The target is a site-specific DNA-methyltransferase (adenine-specific) from unclassified Caudoviricetes.

Target sequence, possibly one domain of the protein: MVTAQGELRFLGGIMDKLWKIADAMKRAAERDSHAGLYAEREDLASEISRYESWEDEGQRYGEPKPERPTLKSVNDALKFHGYKWNARSGEVVKA

Starting antibody Fv, with heavy (H:) and light (L:) chains each numbered sequentially: VH: QVQLLQSGAELVRPGASVTLSCKASGYNFTKSNVHWVKQTPVRGLDWIGAFYLYIDSAASNQKVKGRAILTADKSSSTAYMELRSLTSEDSAVYYCTRFLYDPEEDVWGTGTTVTVSS VL: DVLMTQTPLSLPVSLGGQASISCRSSQSVVDSDGTNELEWYLQKPGQSPKLLIYKASNRFSGVPDRFSGSGSGTDFTLKISRVETEDLGVYYCFQALHEPFTFGGGTKLEIK

Predicted starting complex, target first:
């Protein structure tokens, strides 16, 4: 399972989709030896994890809501590095 | 070469469950995906869902409402679909397939016919 | 869910004639890079589906040039010129941009 716990389901599938994209970015970065894309994936994974931790515990203790990544922000980051997400294959590919 | 070999025909009773298998060969199964497609004469082709090996996660069409359980065994390079609470509407040919970014590299399985006796 | 509406449901043609099949999606199938994630398949009895056209207009390897795909966004067309007996079967459009991925209802191509 993606680093988030399966039993700790979050928002209506969007977080699962973001984890799917993050793993595809990692695979593409390794395939292409692309350090920038790998760093982008690490940033995305960190943002997802921070939001999930807030939903799980931080919200209860009144912590401020962290910024959640969006599909737009992820697509923009991919485009910056010359990549795109392909839903059909579940892959990040060169654009 | 690259192949998806599906299990043989199944004859099952209403209310029962069946598990279909789809064995991959000729590529790195663990970094790929398996999609399942249902075919009937009346409804044509229906996408059932997919299992994404890299993240060990499934997505499925809400029409099957959790009755289709998608899994995989990485050590045997085999994907599975379990269909529960079968009715005559589940009688169909079921295909497994791998979708890649370049559709020229896709692979379709041989298909498994499931017949649910009324 | 994206509804894929194909017309006609049945399409009788003369051998050597021309066929035109329409597919309309309830949502745009244009990806972030401007490509149309729209495919056309042919299925004959007892066979797995065979890809004919991908990304709306690209012919799959080995598909004769009498098959052509066109359209964008939500409206797509498959045209078959000089129809031959091996072209008979059920044609499906398919979108693979929005999960759940969806097929059209099919168009049966048959000889009049």
């Amino acid at each position: 399972m993606v680093t988030a716990q399966g039993e700790l389901r979050f928002l209506g599938g969007i977080m699962d989709k973001l984890w799917k994209i993050a793993d595809a970015m990692k695979r593409a970065a390794e395939r292409d030896s692309h350090a920038g894309l790998y760093a982008e994936r690490e940033d995305l994974a960190s943002e997802i994890s921070r939001y999930e931790s807030w939903e799980d515990e931080g919200q209860r203790y009144g912590e401020p809501k962290p910024e959640r990544p969006t599909l737009k922000s992820v697509n923009d980051a991919l485009k910056f590095h010359g990549y795109k997400w392909n839903a059909r294959s579940g892959e990040v590919v060169k654009a | 070469q690259v192949q998806l070999l599906q299990s043989g025909a199944e004859l099952v009773r209403p209310g029962a469950s069946v598990t279909l298998s789809c064995k991959a060969s000729g590529y790195n199964f663990t970094k790929s995906n398996v999609h399942w497609v249902k075919q009937t004469p009346v409804r044509g082709l229906d996408w059932i869902g997919a299992f994404y090996l890299y993240i060990d996660s499934a997505a499925s069409n809400q029409k099957v409402k959790g009755r289709a359980i998608l899994t995989a065994d990485k050590s045997s390079s085999t994907a599975y679909m379990e269909l529960r609470s079968l009715t005559s509407e589940d009688s169909a040919v079921y295909y497994c397939t791998r979708f890649l970014y370049d559709p020229e590299e896709d692979v379709w399985g041989t298909g498994t016919t499931v017949t649910v006796s009324s | 869910d994206v509804l894929m509406t194909q017309t006609p449901l049945s399409l009788p043609v003369s051998l050597g004639g021309q066929a035109s099949i329409s597919c309309r999606s309830s949502q745009s199938v244009v990806d972030s890079d401007g490509t149309n994630e729209l495919e056309w398949y042919l299925q004959k009895p007892g066979q797995s589906p065979k890809l004919l056209i991908y990304k709306a207009s690209n012919r799959f390897s080995g598909v004769p040039d009498r098959f052509s795909g066109s359209g964008s966004g939500t409206d797509f067309t498959l045209k078959i010129s000089r129809v031959e007996t091996e072209d008979l079967g059920v044609y499906y459009c398919f979108q693979a941009l929005h999960e759940p991925f969806t097929f059209g209802g099919g168009t049966k191509l048959e000889i009049k």

All structures and changes in binding described here come from computation rather than experiment.

The first variant changes H:Phe99 to Leu, and predicted binding is improved. Both side chains at this CDR-H3 position rest against target Arg88. With leucine, H:His35 gains a hydrogen bond to that arginine's backbone and H:Tyr52 meets target Ser89 and Gly90, although L:Glu37 loses its bond to target Asn86 and L:Glu39 its packing against target Arg88. The smaller residue may let the target loop settle closer to the heavy chain. This variant becomes the working design.

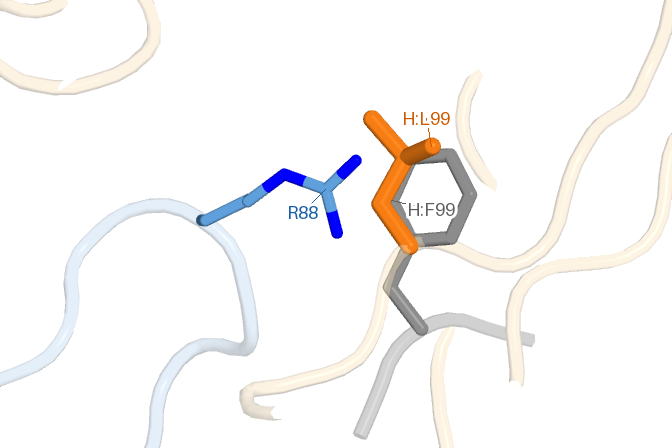
H:Phe99 to Leu beside target Arg88, with the old side chain gray, the new one orange and the target blue. Only one of the repeated predictions is pictured each time, with dashes for its possible hydrogen bonds; a bond that most other predictions lack is treated as absent in the text.

Changing H:Tyr54 to Arg in CDR-H2 sharply reduces predicted binding. The tyrosine lies against target Arg27, and the variant has no reliable placement. Charge repulsion may contribute with the present neighboring residues, but no contacts confirm it.

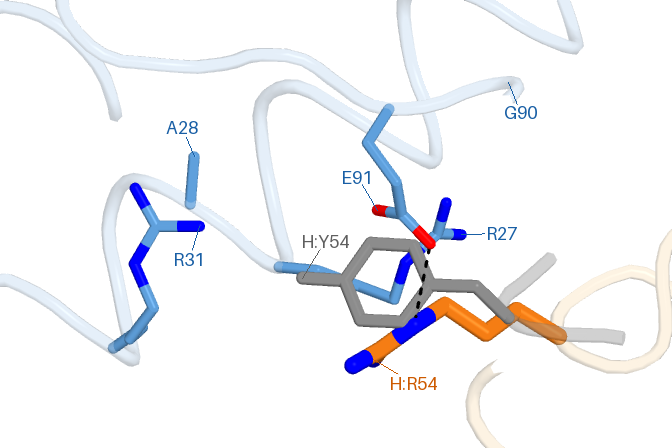
H:Tyr54 to Arg near target Arg27, Arg31 and Glu91.

With H:Leu100 to Glu in CDR-H3, predicted binding is essentially unchanged. Either residue bonds to target Arg88 through its own backbone, which may explain the tolerance even though glutamate approaches the like-charged target Glu91. The working design keeps leucine.

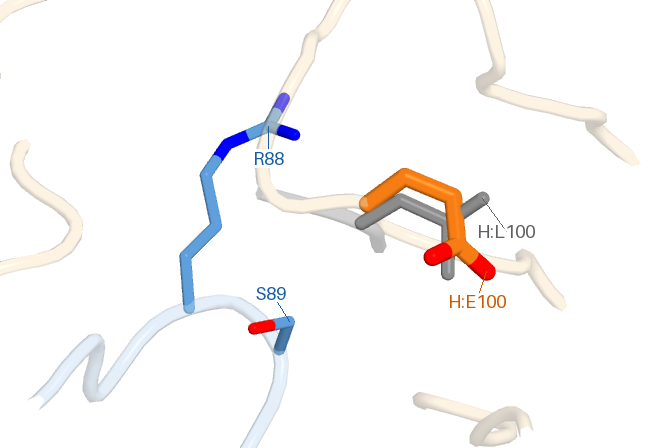
H:Leu100 to Glu with target Arg88 and Ser89.

The substitution H:Pro103 to Thr greatly reduces predicted binding. Proline sits against target Arg88, while threonine's contacts cannot be assigned with confidence. The rigid ring may both support the arginine and shape CDR-H3.

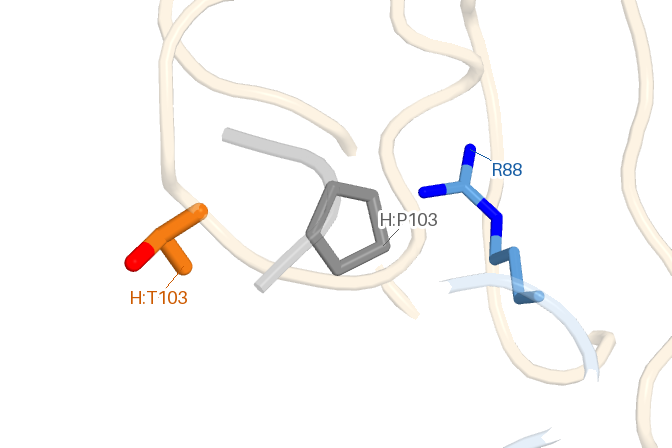
H:Pro103 to Thr, overlaid on the earlier pose beside target Arg88.

A variant combining L:Asp31 to Leu, L:Asp33 to Gly, L:Ala96 to Pro and L:Leu97 to Gln shows strongly reduced predicted binding. In the working design, the CDR-L1 aspartates form salt bridges with target Lys84, while in CDR-L3 the alanine contacts target Arg88 and the leucine grazes target Ala87. Loss of charge pairing is a plausible cause, but the new arrangement is uncertain and no substitution can be singled out.

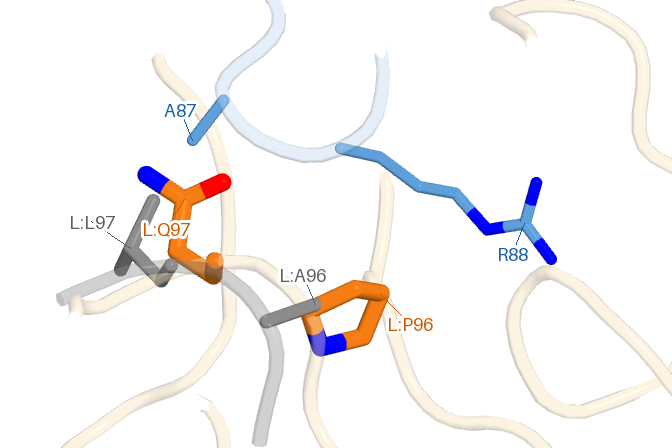
L:Ala96 to Pro and L:Leu97 to Gln near target Ala87 and Arg88.

L:Phe101 to Tyr, in CDR-L3, also reduces predicted binding by a wide margin. Phenylalanine lies against target Ala87 and Arg88. No dependable complex emerges with tyrosine, perhaps because its hydroxyl lacks room or a polar partner.

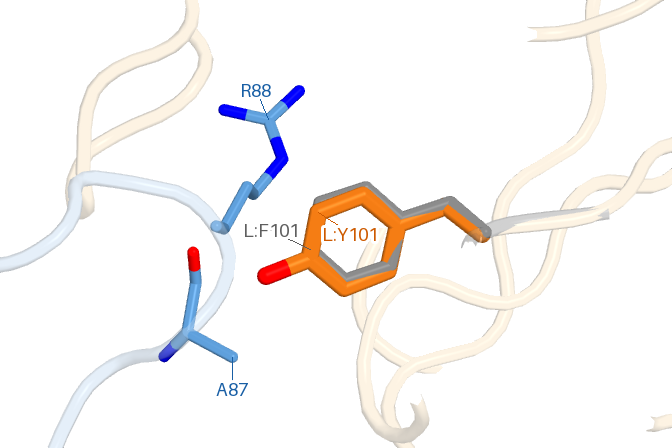
L:Phe101 to Tyr, superimposed on the earlier pose with target Ala87 and Arg88.

After H:Tyr101 to Trp in CDR-H3, predicted binding is much reduced. Tyrosine spans target Lys84, Asn86 and Val93, whereas tryptophan loses the lysine. H:His35 also loses its bond to target Arg88, and H:Tyr52 its contact with target Ser89. New contacts from H:Tyr54 to target Ser89 and L:Glu39 to target Arg88 do not compensate, suggesting that the larger ring fits these strands poorly.

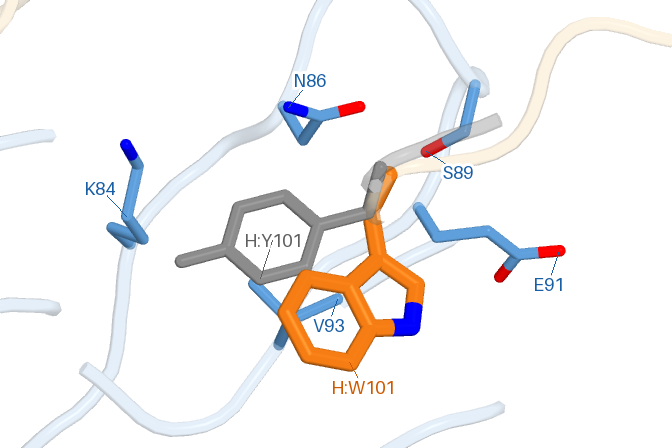
H:Tyr101 to Trp with target Lys84, Asn86 and Val93.

Changing L:Leu97 to Gly reduces predicted binding. Both residues only brush target Ala87, but the antibody shifts, possibly because glycine loosens CDR-L3. H:Asn33 and H:His35 lose hydrogen bonds to the target backbone at Ser89 and Arg88, and H:Tyr52 leaves target Ser89. New bonds instead link H:Tyr52 to target Lys20 and L:Glu37 to target Asn86.

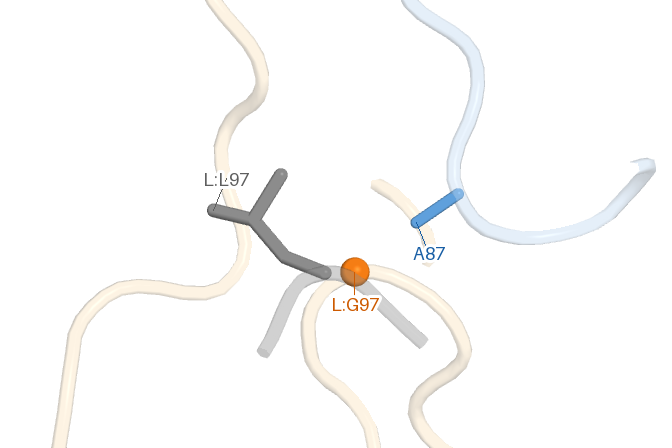
L:Leu97 to Gly beside target Ala87.

On its own, L:Asp31 to Val severely reduces predicted binding. Valine cannot replace the aspartate's salt bridge to target Lys84, and the variant cannot be placed reliably. This suggests that the negative charge matters here.

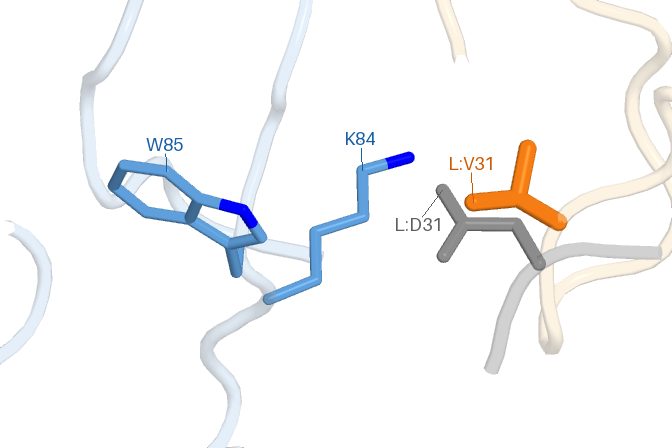
L:Asp31 to Val near target Lys84 and Trp85.

With H:Asp56 to Gly in CDR-H2, predicted binding is reduced. The aspartate has no consistent target partner, while glycine lightly touches target Gly6, which H:Phe51 now also contacts. These contacts do not explain the decline.

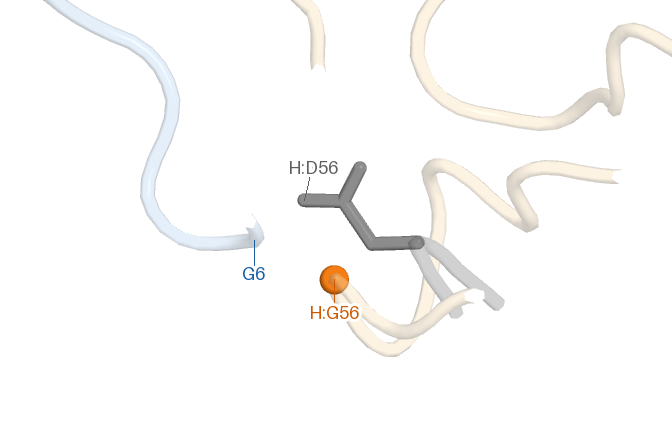
H:Asp56 to Gly with target Gly6.

H:Leu99 to Glu brings a large reduction in predicted binding. Leucine rests against target Arg88, and no trustworthy arrangement is found with glutamate. Although an acid might seem to suit arginine, H:Asp106 and L:Glu39 already pair with it, so this position probably serves better as a nonpolar wall.

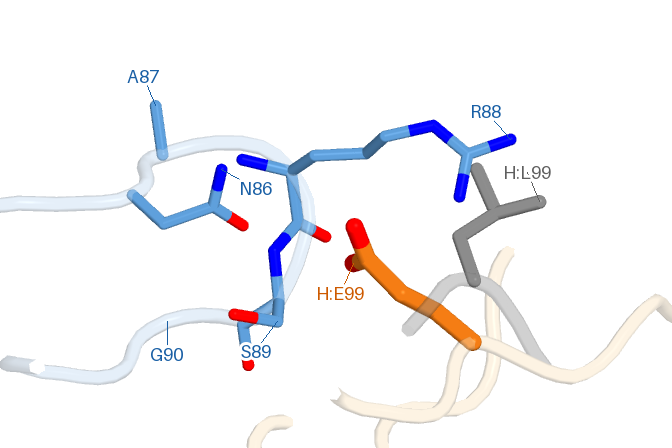
H:Leu99 to Glu, overlaid on the earlier pose along target Asn86 through Gly90.

Changing H:Ala58 to Thr in CDR-H2 improves predicted binding. Alanine makes only a glancing contact with target Phe10, whereas the threonine backbone hydrogen-bonds to target Lys20. H:Tyr52 also gains a bond to the backbone of target Ala87. These bonds do not use the new side chain, so it may act by adjusting the loop. H:Thr58 joins H:Leu99 in the working design.

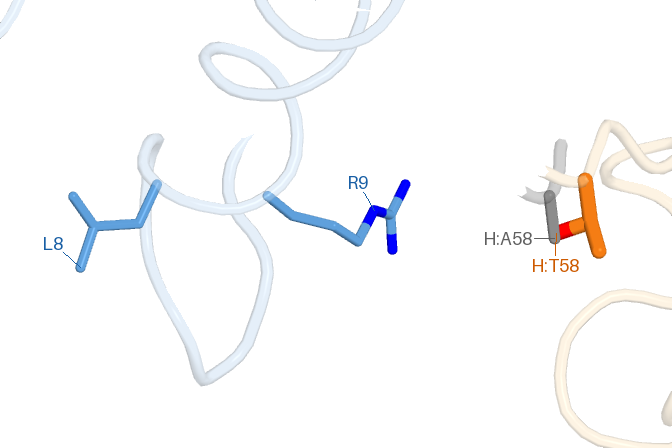
H:Ala58 to Thr with target Leu8 and Arg9.

Together, H:Lys31 to Glu, H:Tyr54 to Arg, H:Leu100 to Glu and L:Asp33 to Ser improve predicted binding. In CDR-H1, H:Glu31 replaces a marginal contact with target Glu91 by a salt bridge to target Arg27. H:Arg54 keeps the tyrosine's packing and backbone bond with target Arg27, despite their like charges, and adds packing and a salt bridge with target Glu91. H:Glu100 keeps its backbone bond to target Arg88, again near target Glu91. L:Ser33 holds target Lys84 by a hydrogen bond in place of a salt bridge and packing, and H:Asn33 loses its bond to target Ser89.

H:Arg54 was unfavorable alone, so context appears to matter: H:Glu31 may offset the repulsion from target Arg27, though H:Thr58 is also now present. No single substitution can be credited, and all four enter the working design.

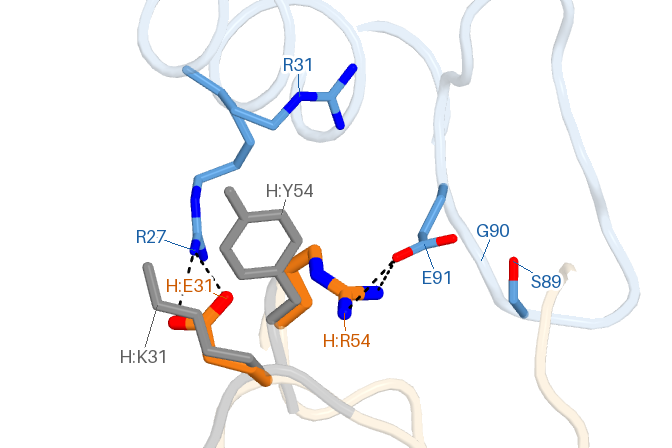
H:Tyr54 to Arg and H:Lys31 to Glu near target Arg27, Arg31 and Glu91.

Combining H:Asn33 to Ser with the reversions H:Arg54 to Tyr, H:Thr58 to Ala and H:Leu99 to Phe greatly reduces predicted binding. The antibody sits differently, with H:Tyr54 against target Asn75 instead of target Arg27 and Glu91. H:Ala58 lacks the bond to target Lys20, and H:Ser33 loses faint contacts with target Arg88 and Ser89, while H:Phe99 still meets that arginine. Undoing earlier gains probably contributes, but the effects cannot be separated.

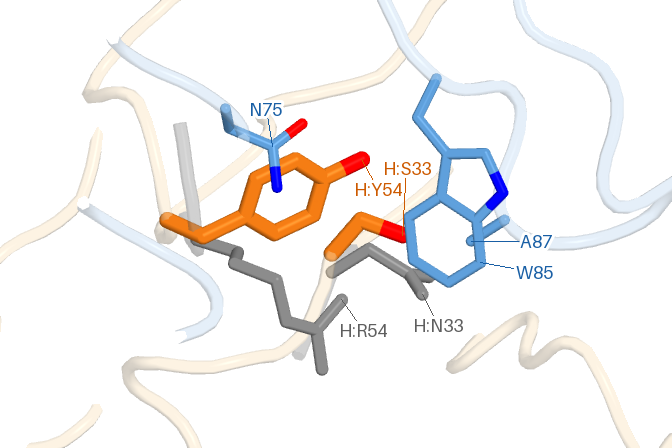
H:Arg54 to Tyr and H:Asn33 to Ser near target Asn75, Trp85 and Ala87, with the previous binder overlaid on the new pose.

For L:Asp31 to Ile, predicted binding is sharply reduced. Isoleucine lies against target Lys84 without the salt bridge, and L:Ser33 loses its hydrogen bond to the same lysine. As with valine, a nonpolar side chain appears unable to stand in for the charge.

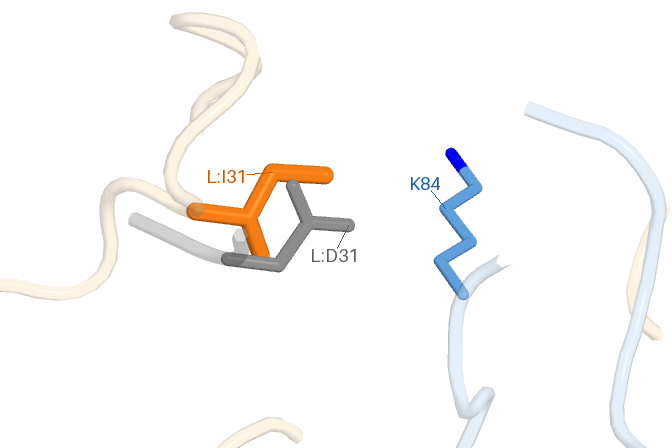
L:Asp31 to Ile beside target Lys84.

H:Arg54 to Lys leaves predicted binding about the same. Lysine loses the backbone bond and close like-charge approach to target Arg27, but still lies against it and keeps the packing and salt bridge with target Glu91. Either long, positive side chain seems adequate here, and the working design retains arginine.

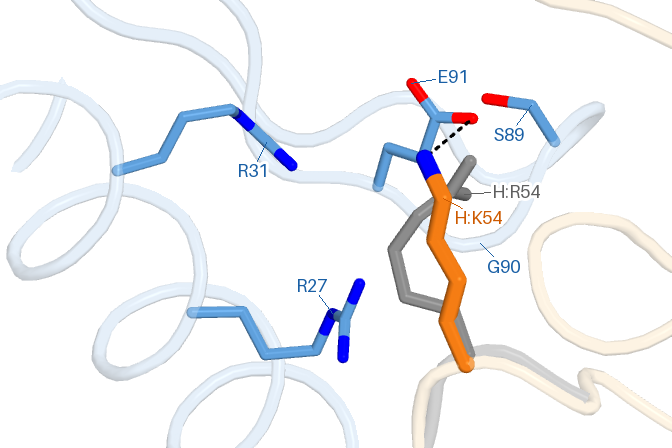
H:Arg54 to Lys with target Arg27, Arg31 and Glu91.

Changing H:Asp106 to Leu in CDR-H3 reduces predicted binding. The salt bridge to target Arg88 disappears, and leucine finds no lasting partner. The arginine also loses the backbone bond from H:Glu100 and contact with H:Pro103. It gains packing with H:His35 and L:Glu39 and a salt bridge with L:Glu37, which apparently do not make up the loss.

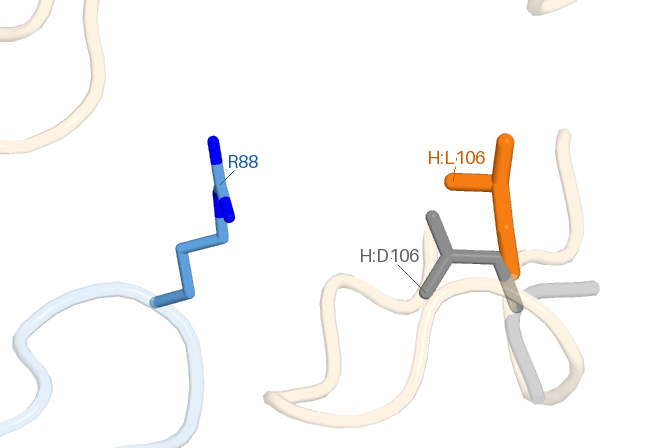
H:Asp106 to Leu beside target Arg88.

The best design overall carries H:Glu31, H:Arg54, H:Thr58, H:Leu99, H:Glu100 and L:Ser33, and its predicted binding is greatly improved over the start, with a confidently modelled interface.

Final sequence: VH: QVQLLQSGAELVRPGASVTLSCKASGYNFTESNVHWVKQTPVRGLDWIGAFYLRIDSTASNQKVKGRAILTADKSSSTAYMELRSLTSEDSAVYYCTRLEYDPEEDVWGTGTTVTVSS VL: DVLMTQTPLSLPVSLGGQASISCRSSQSVVDSSGTNELEWYLQKPGQSPKLLIYKASNRFSGVPDRFSGSGSGTDFTLKISRVETEDLGVYYCFQALHEPFTFGGGTKLEIK

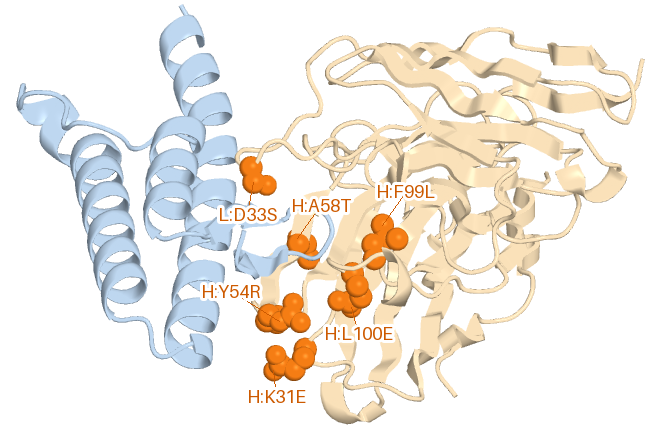
The final complex, with the target pale blue, the binder pale orange and side chains that differ from the start as orange spheres.

The predictions favor a binder that surrounds target Arg88 with acids at H:106 and L:39, nonpolar support from H:Leu99, H:Pro103 and L:Ala96, and hydrogen bonds from H:His35 and the H:100 backbone. Nearby, they favor L:Asp31 opposite target Lys84, H:Tyr101 across the strands, L:Phe101 against target Ala87 and H:Tyr52 along the loop. On the helical side, target Lys20 is met by H:Ile55, L:Glu99 and the backbone of H:Thr58. Target Arg27 and Glu91 suit an acid at H:31 together with arginine or lysine at H:54, a pairing supported only alongside other substitutions.

The predictions disfavor nonpolar replacements for L:Asp31 or H:Asp106, glutamate at H:99, threonine at H:103, larger aromatics at H:101 or L:101, glycine at H:56 or L:97, and arginine introduced alone at H:54.